# Mutations in a minibinder designed against transcriptional regulator np20

The target was transcriptional regulator np20 from a Magnetococcales bacterium, or possibly one domain of it.

Target sequence: MQTGFLPFQHDHDRCKAGILGKADAICRQKKVRLTPQRREVLAILSGSHRCLGAYDILGQMNGRTGRRLAPMAVYRSLEFLMDMGLVHRVGIRNAYFACTHPGHDQRPQFWICRHCDCVVETESYAIANLLPQVAQDIGFNLETVNVELVGVCSDCKGEHS

Starting binder sequence: QSLGLEPEPSSRADLRALAARLGDEPVPVHYAARVRRGGRRLAAFIKTARREGDVVRADANVFDPFSDSDDSEPGELVVRVSPSQ

All structures and binding outcomes below are predictions from a modeled interface, and none was measured.

## Loops outside the contact surface

After V27→S, the binder was predicted to bind more loosely. V27 sat in a binder loop with no steady hold on the target, and the serine variant could not be placed with confidence. The contacts did not explain the loss, and the mutation was dropped.

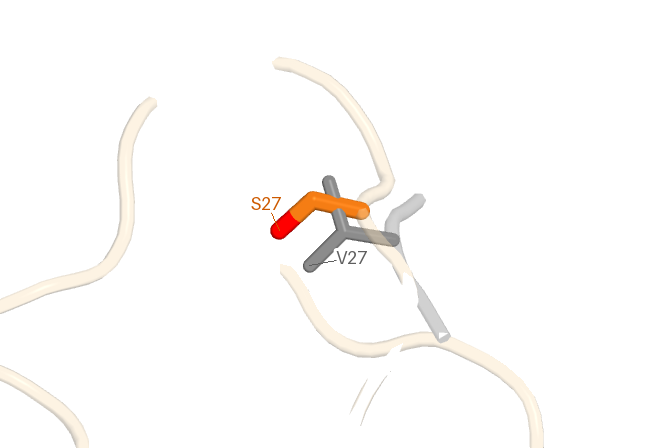
V27→S, with the old side chain in gray and the new one in orange; target residues, blue in the close-ups, are too distant to appear here. In every panel, a dashed line is a polar contact in that particular model; the description keeps to bonds found in a majority of the models.

The P7→V variant was predicted to bind more tightly than the starting design and became the best design so far. Neither residue at this loop position made lasting contact with the target. Elsewhere, binder R41 gained a salt bridge with target E79, so the benefit may have been indirect.

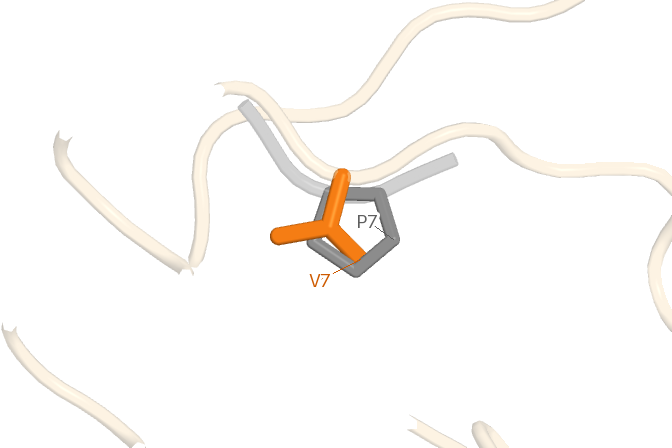
P7→V, with no target residue near enough to be drawn.

## Strand 3, helix 1 and the loops

For F63→W, the predicted outcome was a loss of affinity. F63, on binder strand 3, lay against target M72, R76 and E79. Tryptophan kept these neighbors and also reached target Y75, but binder D71 lost its backbone hydrogen bond to target R76. The larger ring may have disturbed the adjoining loop, and F63 was retained.

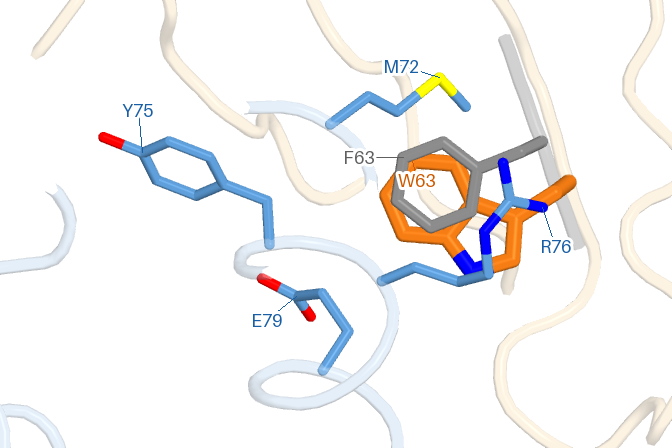
F63→W beside target M72, Y75, R76 and E79.

With D14→L, the binder was expected to bind far more loosely. D14, in binder helix 1, formed a salt bridge with target R89, and the leucine variant had no reliable modeled position. Removing the charge that paired with this arginine probably contributed, and the mutation was rejected.

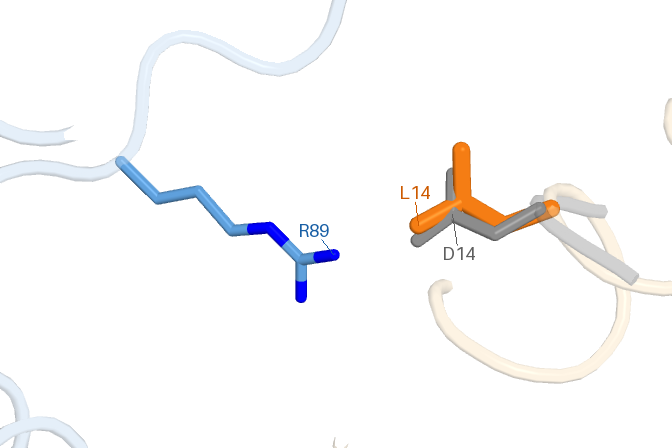
D14→L beside target R89.

The P65→A variant was predicted to bind less tightly than the best design so far and was set aside. Like proline, alanine at this loop position made a backbone hydrogen bond to target R38 and rested against target E79, and it also touched target F80. However, the salt bridge between binder R41 and target E79 disappeared, perhaps because the loop was less constrained.

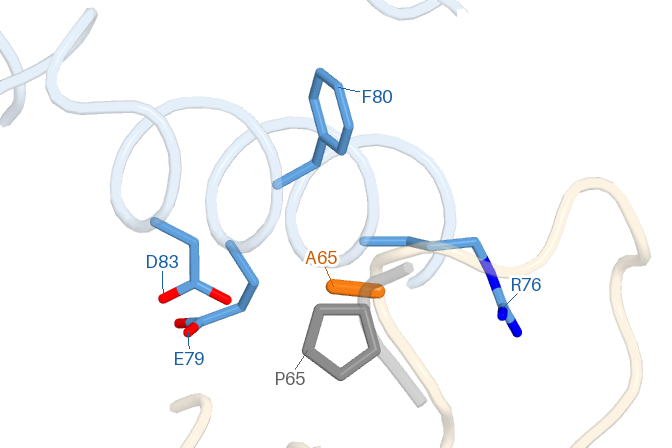
P65→A among target R76, E79, F80 and D83.

D14→P brought a predicted loss of affinity and was discarded. Proline had no steady contact in place of the salt bridge to target R89, and the link from binder R41 to target E79 was also lost. Proline can distort a helix, but the loss with leucine as well suggested that the missing carboxylate mattered.

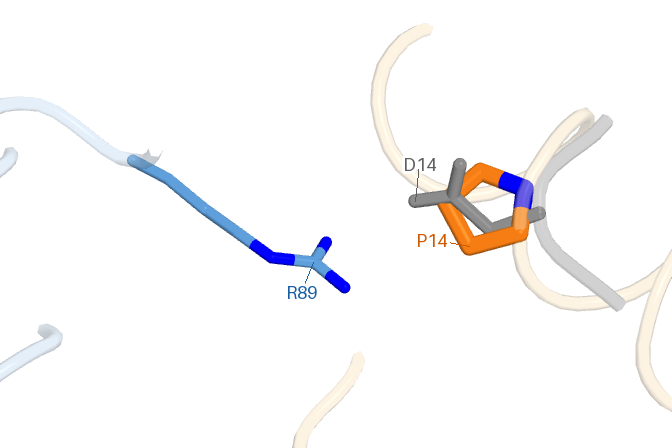
D14→P beside target R89.

After V29→T, modeled binding was weaker, so valine stayed. Neither side chain at this binder loop position engaged the target consistently. Threonine is similar in shape but more polar, and the contacts offered no explanation for the loss.

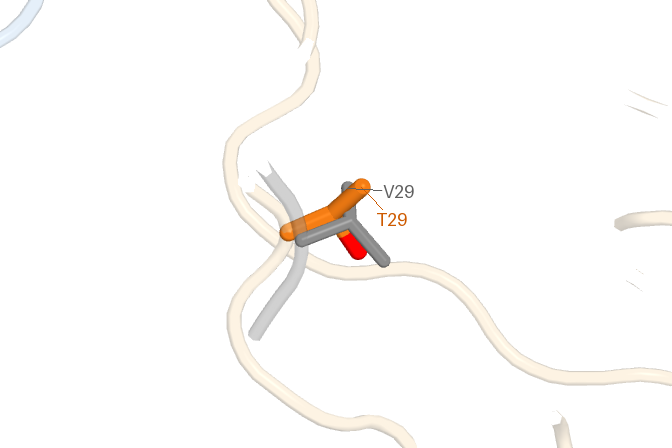
V29→T, with no target residue within drawing range.

The P65→W variant was predicted to bind far less tightly than the best design so far and was rejected. Proline had fitted against target E79, with a backbone hydrogen bond to target R38, whereas the tryptophan variant yielded no dependable complex. Because alanine had cost less, the site seemed short of room for a bulky ring.

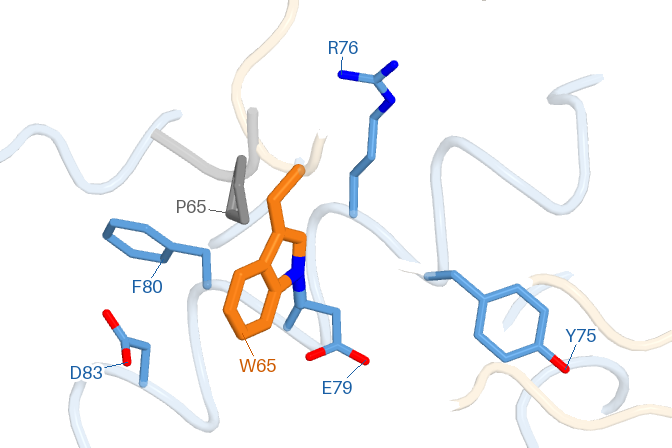
P65→W among target Y75, R76, E79, F80 and D83.

For F66→D, the prediction was a large loss of affinity. F66, in the same binder loop, covered target V32, F80, D83 and M84, and the placement of the aspartate variant was uncertain. A carboxylate would likely be ill suited to this mostly nonpolar patch and repelled by target D83. The mutation was dropped.

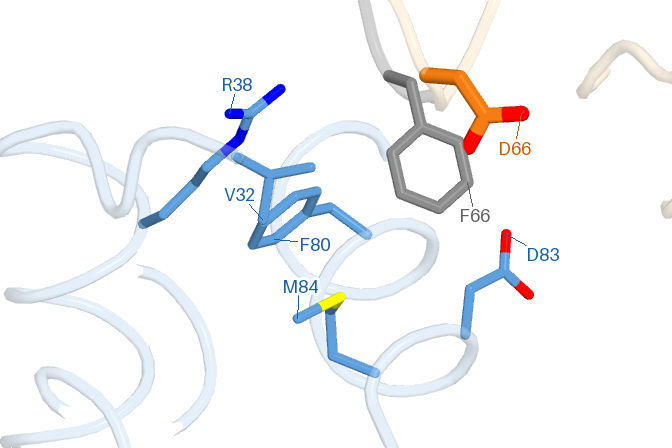
F66→D, laid onto the earlier design's pose, with target V32, R38, F80, D83 and M84.

After F63→Y, the binder was expected to bind far more loosely. Phenylalanine had nestled among target M72, R76 and E79, but no trustworthy arrangement emerged with tyrosine. Taken with the tryptophan result, this suggested that the site accepted extra size or polarity poorly, and F63 remained.

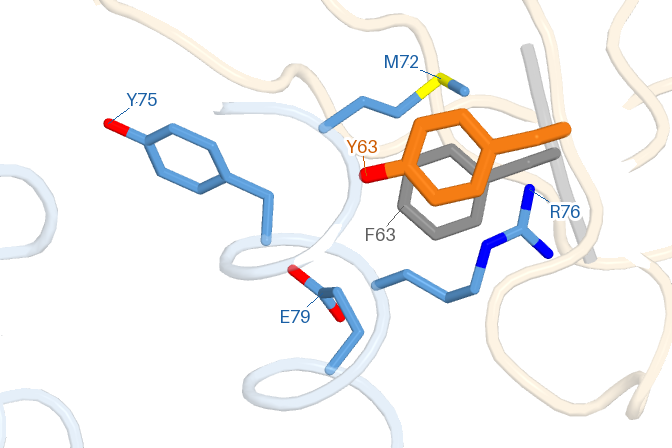
F63→Y beside target M72, Y75, R76 and E79.

## The surface facing target M72 and F80

The N61→L variant was predicted to bind more tightly and became the best design so far, now carrying P7→V/N61→L. Both residues at this strand 3 position leaned on target M72, and leucine was plausibly a better partner than a polar amide for the nonpolar methionine. Binder Y31 also gained a backbone hydrogen bond to target Y75.

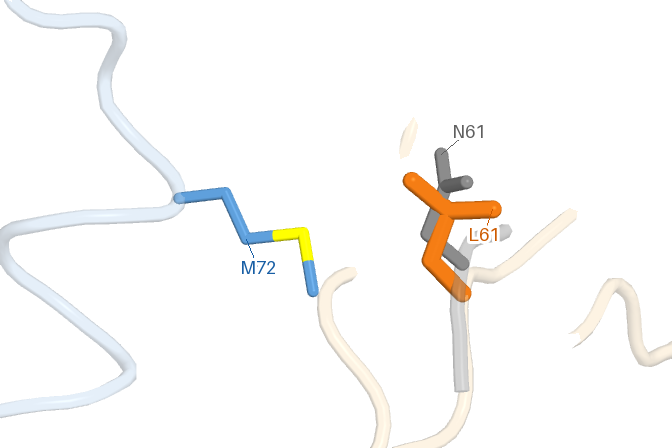
N61→L beside target M72.

F66→M gave a predicted gain of affinity and was carried forward. Phenylalanine had touched target V32, F80, D83 and M84, while methionine kept steady contact only with F80, so the contacts did not account for the gain. Unlike aspartate, methionine preserved the nonpolar character of the position, and its flexibility may have eased the fit.

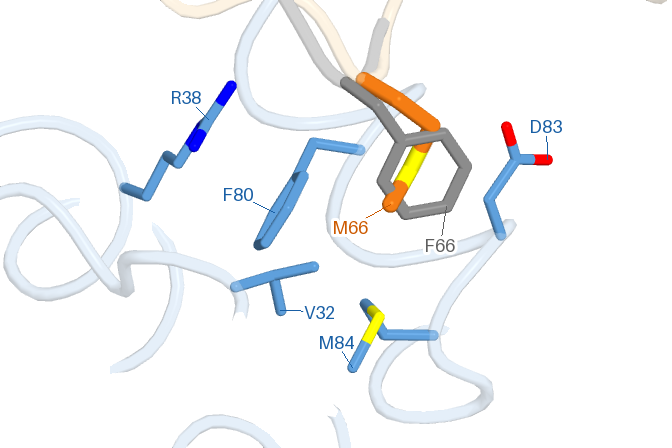
F66→M among target V32, R38, F80, D83 and M84.

After F45→Y, the binder was predicted to bind about as before, and F45 was kept. Both rings, on binder strand 2, lay against target P71, M72 and Y75. In contrast to position 63, this site appeared to tolerate a hydroxyl, though without benefit.

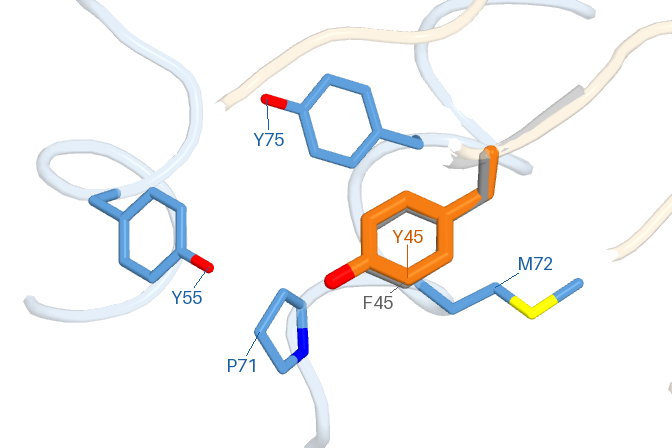
F45→Y beside target Y55, P71, M72 and Y75.

## The loop along target R38 and R76, and strand 1

The D70→E variant was predicted to bind about as tightly as the best design so far and was not adopted. Glutamate preserved the negative charge and the backbone hydrogen bond from this loop to target R76, which may explain the tolerance. Binder M66 additionally reached target D83 and M84, to no evident advantage.

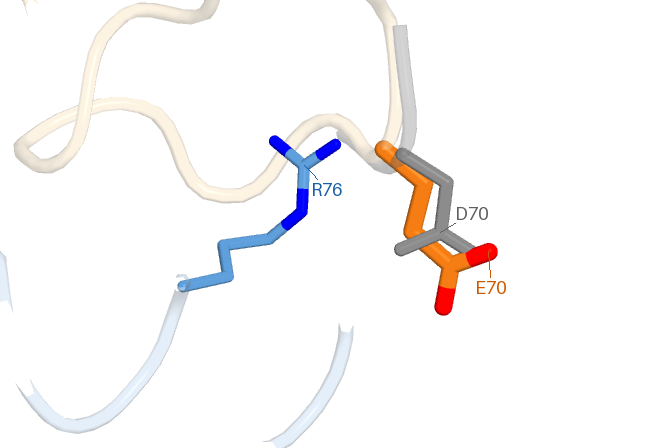
D70→E beside target R76.

For P65→A, now on the P7→V/N61→L/F66→M background, the predicted outcome was essentially unchanged affinity, and proline stayed. Alanine retained the backbone hydrogen bond to target R38 and the contact with target E79, although binder H30 lost its backbone hydrogen bond to target Y75. The earlier penalty did not recur, suggesting that the value of proline depended on the surrounding sequence.

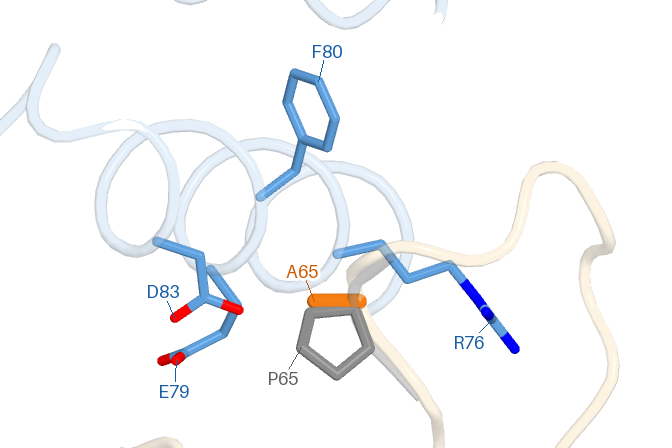
P65→A among target R76, E79, F80 and D83.

After Y31→Q, expected binding was about the same, and the mutation was left out. Y31, on binder strand 1, made a backbone hydrogen bond to target Y75 and rested against target R89. Glutamine only grazed Y75, and binder H30 lost a backbone hydrogen bond to target N94. These interactions apparently added little.

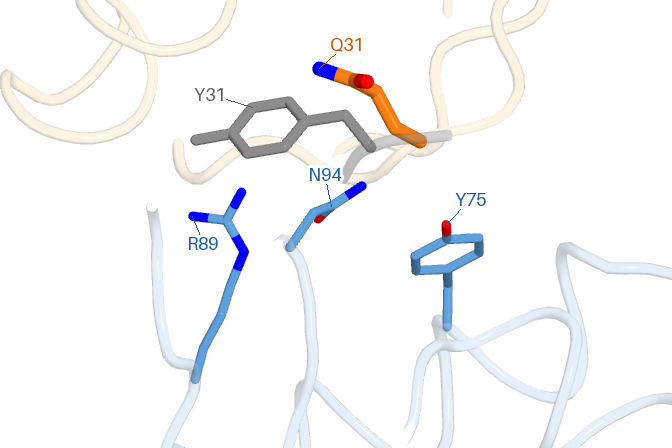
Y31→Q beside target Y75, R89 and N94.

The D70→Y variant was predicted to bind far less tightly than the best design so far and was rejected. Aspartate had made a backbone hydrogen bond to target R76, whereas the tyrosine variant could not be positioned reliably. Since glutamate was tolerated, the cause may have been the lost charge near this arginine, the bulk of the ring, or both.

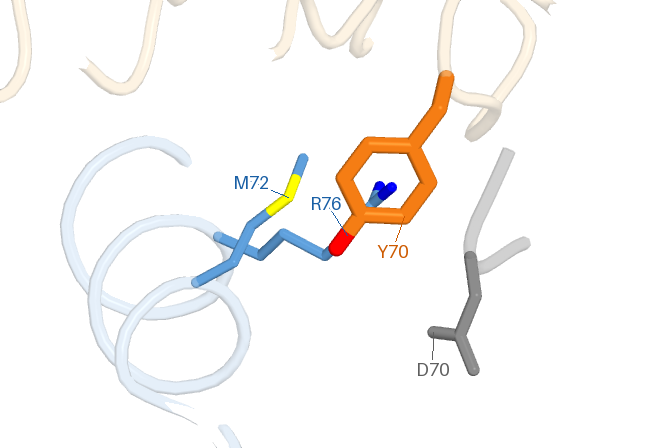
D70→Y, laid onto the earlier design's pose, with target M72 and R76.

## The interface as a whole

The best design overall carried P7→V/N61→L/F66→M. It was predicted to bind far more tightly than the starting design, and its interface was modeled with confidence.

Final binder sequence: QSLGLEVEPSSRADLRALAARLGDEPVPVHYAARVRRGGRRLAAFIKTARREGDVVRADALVFDPMSDSDDSEPGELVVRVSPSQ

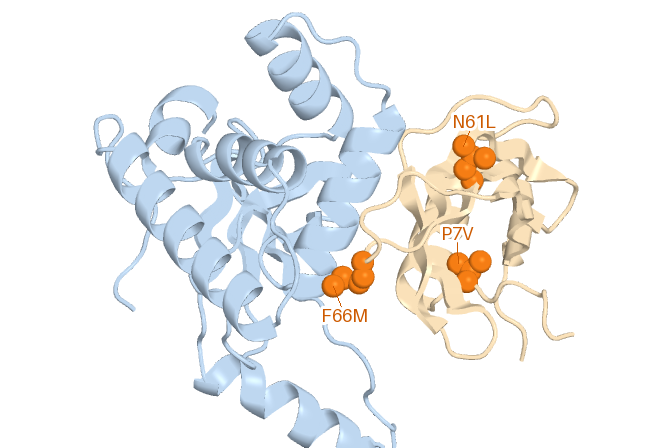
The final complex, with the target in pale blue, the binder in pale orange and the side chains that differ from the start as orange spheres.

The predictions favored nonpolar side chains of suitable size against the target's helical face. Target P71, M72 and Y75 accepted phenylalanine or tyrosine at binder position 45, while target M72 was best served by leucine at 61 and phenylalanine at 63. Target F80 favored methionine at binder position 66, next to a compact residue at 65.

Around this core, the models favored complementary charges. Binder D14 paired with target R89, and binder D68 with target R33 and R38. Binder R34 paired with target E79 and D83, and in the final design binder R41 also met D83. Backbone hydrogen bonds tied binder residues 65 and 67 to target R38, and 69 to 71 to target R76, with either acidic residue suiting position 70. Of these positions, only 14, 65 and 70 were tested by mutation.

The predictions argued against removing the acid at binder position 14, enlarging the ring at 63, putting a charge such as aspartate at 66, or placing bulky aromatics at 65 or 70. Away from the contact surface, they favored valine at binder positions 7, 27 and 29 over the alternatives tried.